# Mutating an antibody Fv against a bacterial PTS EIIA type-4 domain-containing protein

Target sequence: MKRKFLIGSHGRLASGLQSSIDILAGMGQALETIDAYVDDSDYTSQIDDFIAGVAADEQGLIFTDLLGGSVNQKMVTAVMNSGKDNIFLITNSNLATLLSLVFLKPGEALTKDEIVTVINESQVQLVDLVPETNSEDDFFD

Starting Fv, with heavy (H:) and light (L:) chains each numbered sequentially: VH: EVQLVESGGGLVKPGGSLKLSCAASGFTFSYYWMSWVRQTPEKRLEWVAMIFVIKNLKYYPDSVKGRFTISRDNAKNTLYLQMSSLRSEDTAMYYCARNKPYGAFAYWGQGTLVTVSS VL: DIQMTQSPASQSASLGESVTITCLASQTVSKQLAWYQQKPGKSPQLLIYAIDKLADGVPSRFSGSGSGTKFSFKISSLQAEDFVSYYCQQGTGFRYTFGGGTKLEIK

The predicted pose of the binder on its target:
Amino acid sequence: MKRKFLIGSHGRLASGLQSSIDILAGMGQALETIDAYVDDSDYTSQIDDFIAGVAADEQGLIFTDLLGGSVNQKMVTAVMNSGKDNIFLITNSNLATLLSLVFLKPGEALTKDEIVTVINESQVQLVDLVPETNSEDDFFD
Amino acid sequence: EVQLVESGGGLVKPGGSLKLSCAASGFTFSYYWMSWVRQTPEKRLEWVAMIFVIKNLKYYPDSVKGRFTISRDNAKNTLYLQMSSLRSEDTAMYYCARNKPYGAFAYWGQGTLVTVSS
Amino acid sequence: DIQMTQSPASQSASLGESVTITCLASQTVSKQLAWYQQKPGKSPQLLIYAIDKLADGVPSRFSGSGSGTKFSFKISSLQAEDFVSYYCQQGTGFRYTFGGGTKLEIK
């Protein structure tokens, strides 16, 4: 099953994420991007074209930058108006989640549960910069 | 100094199973994507598995998909390759490798030999 | 998957000469292209990644070039330790494939 990917953002975050995926996996060109508000153009037709391009036997994944922001709201409205049930919309997107979902089970449709699991495992994290001393066996080795 | 030390290779009959280990040191293991790459007796290099830092994200070529399982234990700084349904064409030196951006393998262990023979 | 056709399979050369090894990909490869050296009895070592970037500690006599489907690896001013085997490799889409290798022999 073919999956199609769209990233939409305020400014150049979408193309920036595409660039990072290209460095990491050489697959940036497999992702469509919308860098909204970088000029006066109306990006709504790009959204509609992406959604129309997701065939009934394919799956679409749309990633947006901010929950409730205008890009996210326009994507929600467009997906709902399409009546399609084969498109998932993810927001508050980061590189770890994007990379993980794009390359999860390649060629296979993802389930809601799989998507949620990956999202939960790819959250923004605070790196502990102190030496690790909390391994249960470190003090007596 | 980055070190990768493979173990668990040996002689196994066709259809058998074997589990390889790779002990990692000199870097924060949990931050890196890791791979297994094998070299056949004909000196051909073949990638056989890759695992992301997220344990559920694993990748295989079609030649081993369904027969090999890569896994990692970040608490033990150890990478594993569970091999099953082994065939004579799986005979190779198996290397543990650390992935690098742009799809390269920056560091390699010294390898462990797997021989599949009747 | 992307097949990598490496040529020549073997090459003789003298100390101080330059040699060029070629890899041809069956499809366009982004910057996901690397070159490795392998000494007898040892594991491969990364020399070049991202087509033309030297790995840490690699002498500047090694270089890479190319784009699209055709890639070249050059050794300038051959040293005695350079007469070993070399491999190209691509990594597009996490579907890594290697060229068949080139054994470089001293004449």

All structures and outcomes here come from computed predictions, not from measurements of binding.

## Step 1: H:p.Lys55Ala, L:p.Gln32His, L:p.Phe94Leu

H:Lys55 has no steady target contact. L:Gln32 hydrogen-bonds to the backbone of target Asp22 and Ile23, while L:Phe94 rests against target Ala25, Leu99 and Phe103. How do these mutations compare with the start?

Prediction: Binding is essentially unchanged in silico. L:His32 keeps those bonds and adds another to target Gly26, but L:Leu94 loses target Leu99, so the effects may cancel. The start remains the best design so far, and only improvements are carried forward.

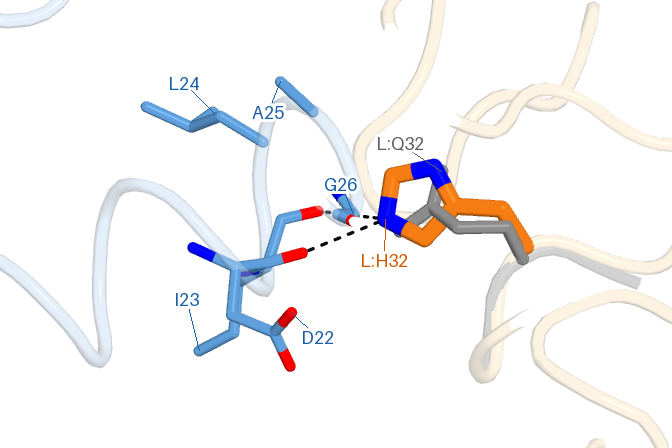
L:p.Gln32His beside target Asp22 to Gly26, with the old side chain gray, the new one orange and the target blue. These views use one predicted model apiece and draw its polar contacts as dashes; the discussion ignores those that don't recur across predictions.

## Step 2: H:p.Leu57Pro, H:p.Tyr102Leu

H:Leu57 in CDR-H2 touches target Ser100 and Leu104. H:Tyr102 in CDR-H3 lies against target Ile23, sharing a backbone hydrogen bond. What do proline and leucine do here?

Prediction: The pair is predicted to impair binding severely, and no reliable pose emerges. Proline may distort CDR-H2, or leucine may replace the ring poorly.

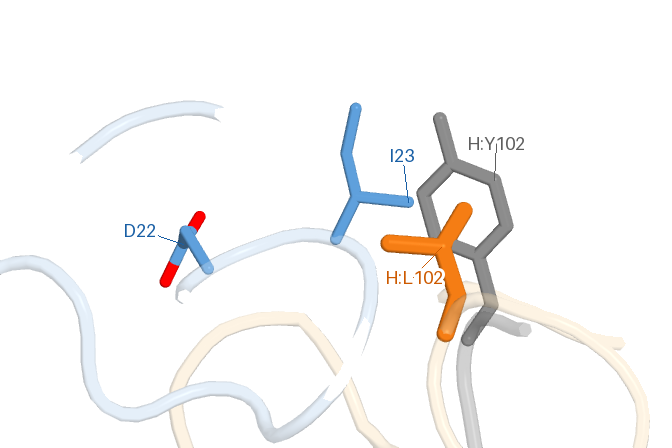
H:p.Tyr102Leu with target Asp22 and Ile23.

## Step 3: H:p.Phe52Tyr, H:p.Pro101Phe, L:p.Gly93Ile

H:Phe52 contacts target Leu99, H:Pro101 grazes target Ile23 and Leu24, and L:Gly93 bonds backbone to backbone with target Ala25. What happens when all three grow?

Prediction: This variant is expected to be a much weaker binder, with no dependable placement. Crowding at L:Gly93 is plausible, though any of the mutations could be responsible.

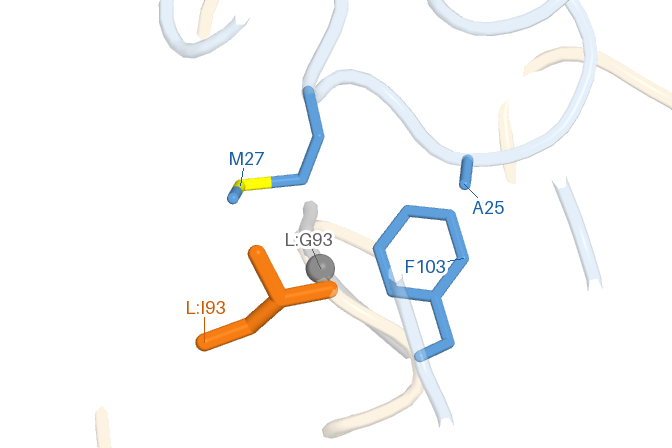
L:p.Gly93Ile with target Ala25, Met27 and Phe103.

## Step 4: H:p.Ile54Val, L:p.Gly91Ser

H:Ile54 meets target Glu121 and Ser122, and L:Gly91 brushes target Ala25. Do such small changes matter?

Prediction: The design underperforms in silico. H:Val54 loses target Ser122, and L:Gln32 trades its bonds to target Asp22 and Ile23 for the backbone of Leu24. Both shorter reach and a shifted light chain may contribute.

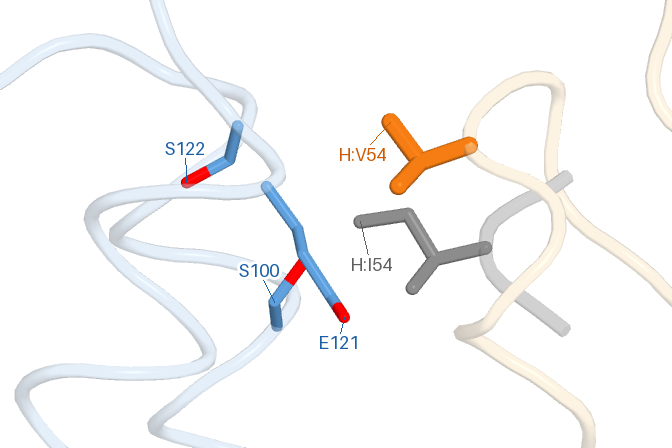
H:p.Ile54Val with target Ser100, Glu121 and Ser122.

## Step 5: H:p.Leu57Met, H:p.Tyr102Leu

H:Leu57 still touches target Ser100 and Leu104, and H:Tyr102 target Ile23. How does the leucine mutation fare alongside methionine instead of proline?

Prediction: Again the pair is predicted to impair binding greatly, leaving the pose uncertain. Suspicion falls on the shared H:p.Tyr102Leu, although it is not tested alone.

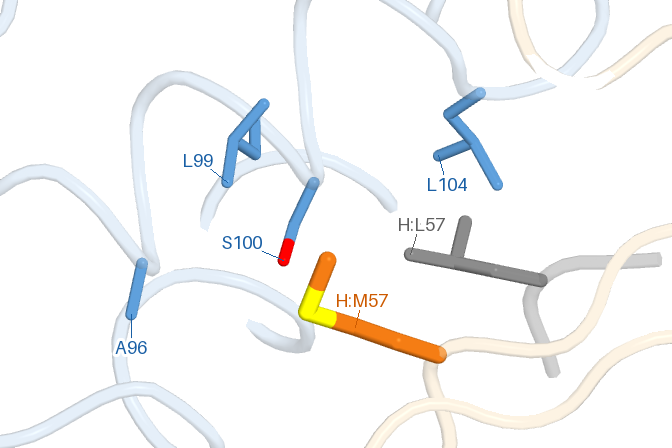
H:p.Leu57Met with target Ala96, Leu99, Ser100 and Leu104.

## Step 6: H:p.Ile54Leu, H:p.Lys55Leu, L:p.Val29Ile

H:Ile54 sits against target Glu121 and Ser122, whereas H:Lys55 and L:Val29 make no lasting contact. What comes of these aliphatic replacements?

Prediction: The variant outperforms the start in silico and becomes the best design so far. H:Leu55 takes over target Glu121, H:Leu54 skims target Ser100, and L:Ile29 makes no steady contact. The leucines may fit the target's helices better, with H:Leu55 meeting glutamate's nonpolar stem.

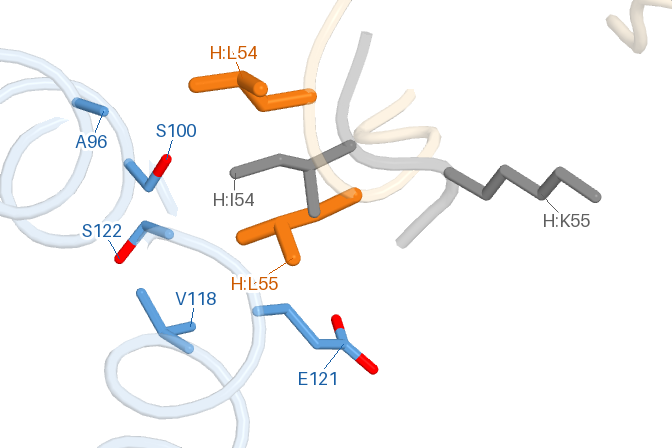
H:p.Ile54Leu and H:p.Lys55Leu with target Ala96, Ser100, Val118, Glu121 and Ser122.

## Step 7: H:p.Leu57Met, H:p.Ala106Asp

H:Leu57 now contacts only target Ser100, and H:Ala106 has no steady partner. What do methionine and aspartate bring?

Prediction: They are predicted to improve binding, and both are kept. H:Met57 reaches target Leu104 as well as Ser100, perhaps through its longer, flexible chain. H:Asp106 makes no steady contact but could act indirectly. This result strengthens the case against H:p.Tyr102Leu in step 5.

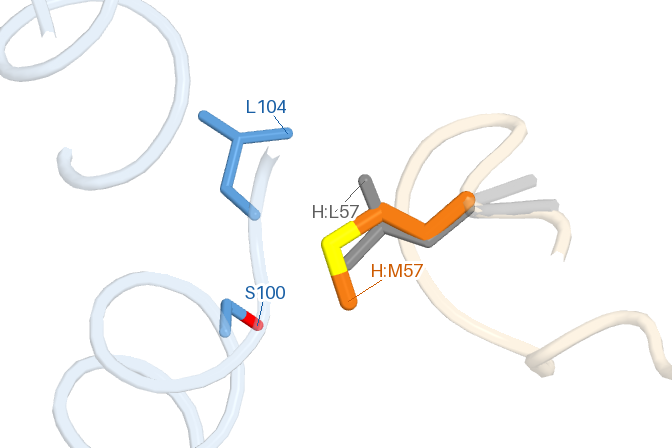
H:p.Leu57Met with target Ser100 and Leu104.

## Step 8: H:p.Tyr59His, L:p.Gly91Leu

H:Tyr59 leans on target Phe103 and hydrogen-bonds to its backbone, while L:Gly91 lightly touches target Ala25. What follows from a smaller ring and a bulkier CDR-L3?

Prediction: A far weaker binder is expected. H:His59 keeps the contact but loses the bond, probably lacking tyrosine's reach. L:Leu91 presses against target Ala25, which gains a backbone bond to L:Phe94 but loses contact with L:Gln32, suggesting a rearranged fit.

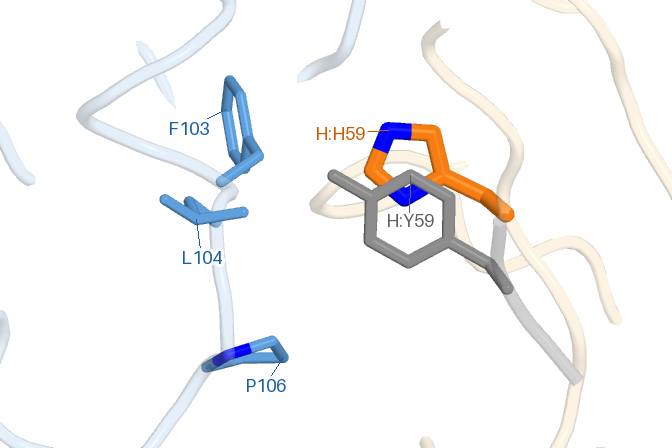
H:p.Tyr59His with target Phe103, Leu104 and Pro106.

## Step 9: H:p.Leu55Gly, H:p.Tyr59Gly

H:Leu55 contacts target Val118 and Glu121, and H:Tyr59 holds target Phe103. What happens without these side chains?

Prediction: The design underperforms the best design so far in silico. Neither glycine holds a target contact, and H:Phe52 loses target Leu99. New light-chain contacts with target Leu24 and Gly26 apparently cannot compensate.

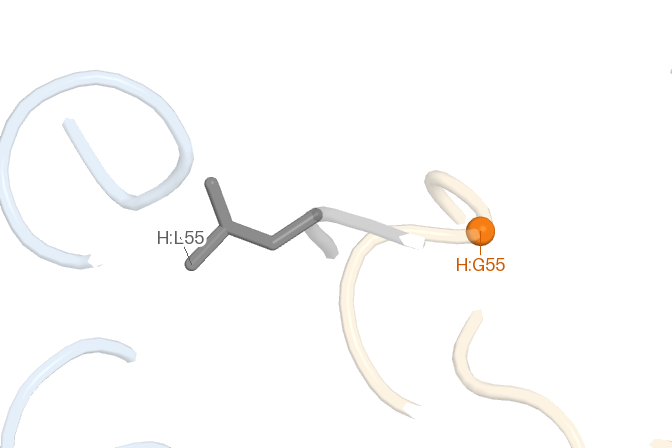
H:p.Leu55Gly, with the old binder laid onto the new pose and no target residue near enough to draw.

## Step 10: H:p.Trp33Asn, H:p.Phe52Met

H:Trp33 covers target Leu24 and Leu99, and H:Phe52 also meets Leu99. How does the interface respond to losing both aromatics?

Prediction: It is expected to be a stronger binder, and both mutations carry forward. H:Asn33 makes no steady contact, H:Met52 only grazes target Leu99, and H:Met57 loses target Leu104. However, H:Leu54 gains target Leu99, L:Phe94 gains Leu24, and L:Ser30 gains Gly26. Removing bulk may let these neighbors settle closer.

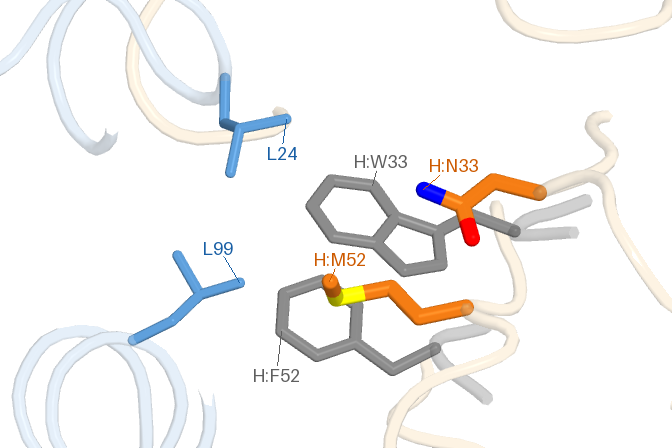
H:p.Trp33Asn and H:p.Phe52Met with target Leu24 and Leu99.

## Step 11: H:p.Leu54Asp, H:p.Leu55Pro, H:p.Tyr102Phe

H:Leu54 now nestles against target Ala96 and Leu99, H:Leu55 against Glu121, and H:Tyr102 against Ile23. What is the effect of adding a charge and a proline while removing a hydroxyl?

Prediction: The trio is predicted to impair binding sharply, and no pose can be trusted. Aspartate likely suits this nonpolar patch poorly and proline may bend the loop, so phenylalanine's own effect is unknown.

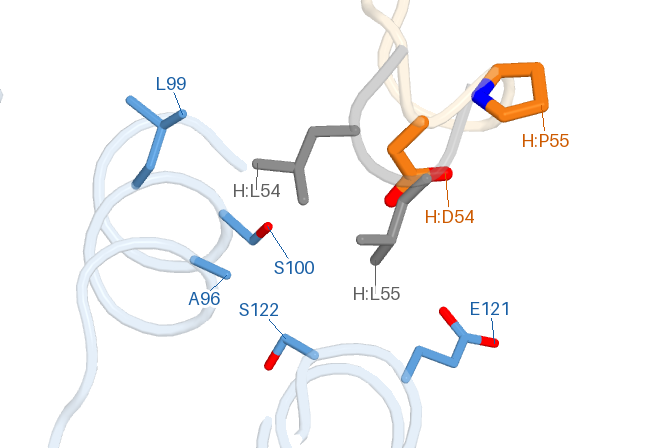
H:p.Leu54Asp and H:p.Leu55Pro with target Ala96, Leu99, Ser100, Glu121 and Ser122.

## Step 12: H:p.Leu55Phe, L:p.Ser30Leu

H:Leu55 touches target Glu121. L:Ser30 hydrogen-bonds to target Asp22 and contacts Gly26. How do larger hydrophobic residues fare?

Prediction: A weaker binder is expected. H:Phe55 adds target Val118, but L:Leu30 touches target Asp22 without bonding to it. The lost polar partner may outweigh the extra packing.

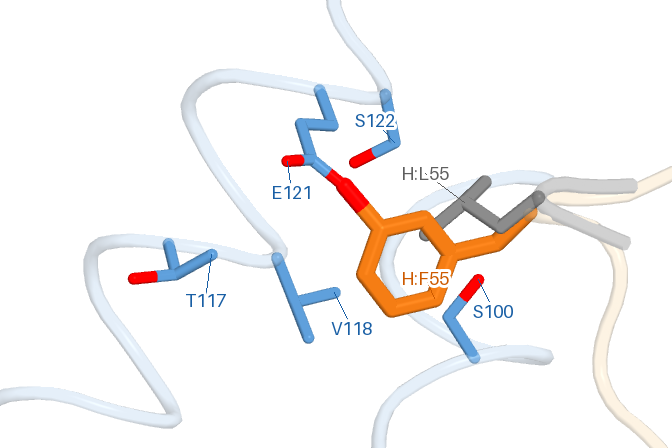
H:p.Leu55Phe with target Ser100, Thr117, Val118, Glu121 and Ser122.

## Step 13: H:p.Leu54His, L:p.Phe94Leu

H:Leu54 contacts target Ala96 and Leu99, while L:Phe94 spans target Leu24, Ala25, Leu99 and Phe103. What changes with histidine and leucine?

Prediction: The variant underperforms badly in silico. H:His54 gains hydrogen bonds to target Ser100 and the Ala96 backbone, but L:Leu94 loses target Leu24 and Leu99. The same leucine mutation was part of a neutral result in step 1, so the ring may matter more without H:Trp33, or burying histidine may be costly.

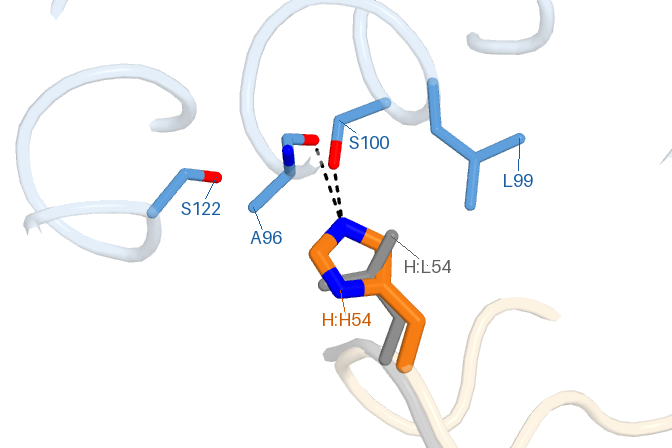
H:p.Leu54His with target Ala96, Leu99, Ser100 and Ser122.

## Step 14: H:p.Leu54Ile, H:p.Met57Leu, L:p.Gln32Asn

H:Leu54 meets target Ala96 and Leu99, H:Met57 meets Ser100, and L:Gln32 bonds to the backbone of target Asp22 and Ile23. What do two reversions and a shorter amide do?

Prediction: Together they are predicted to impair binding substantially. L:Asn32 loses those bonds, probably because it falls short. H:Ile54 loses target Leu99 and H:Leu57 only brushes target Ser100 and Leu104, so the cost may be shared.

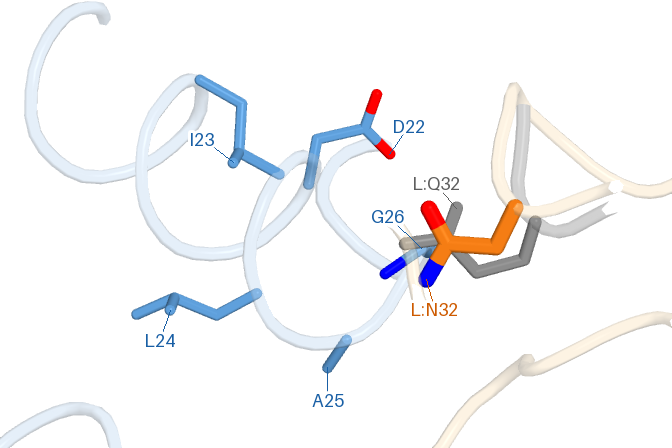
L:p.Gln32Asn with target Asp22 to Gly26.

## What this target wants

The best design overall comes from step 10 and also carries the mutations of steps 6 and 7. Its modelled interface is confident, and it is predicted to bind far better than the start.

Final sequence: VH: EVQLVESGGGLVKPGGSLKLSCAASGFTFSYYNMSWVRQTPEKRLEWVAMIMVLLNMKYYPDSVKGRFTISRDNAKNTLYLQMSSLRSEDTAMYYCARNKPYGAFDYWGQGTLVTVSS VL: DIQMTQSPASQSASLGESVTITCLASQTISKQLAWYQQKPGKSPQLLIYAIDKLADGVPSRFSGSGSGTKFSFKISSLQAEDFVSYYCQQGTGFRYTFGGGTKLEIK

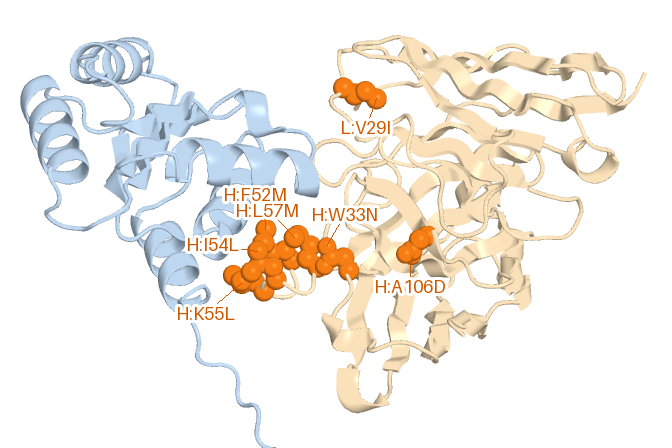
The final complex, with the target pale blue, the binder pale orange and side chains that differ from the start as orange spheres.

Mutations always come in groups here, so individual preferences are inferences.

Along target Asp22 to Met27, the predictions favor hydrogen bonding: a small polar L:Ser30 for Asp22, and a donor with enough reach, glutamine or perhaps histidine, at L:32. L:Gly93 and H:Tyr102 supply backbone bonds, and L:Thr92 contacts target Met27.

Across target Ala96 to Phe103 and Glu121, they favor aliphatic H:Leu54, H:Leu55 and H:Met57, with H:Tyr59 bonding to target Phe103. The ring of L:Phe94 bridges both regions, alongside smaller residues at H:33 and H:52.

The predictions disfavor designs that put proline in CDR-H2, put polar residues at H:54, enlarge L:Gly91 or L:Gly93, replace either interface tyrosine, or give up the hydrogen bonds from L:Ser30 and L:Gln32.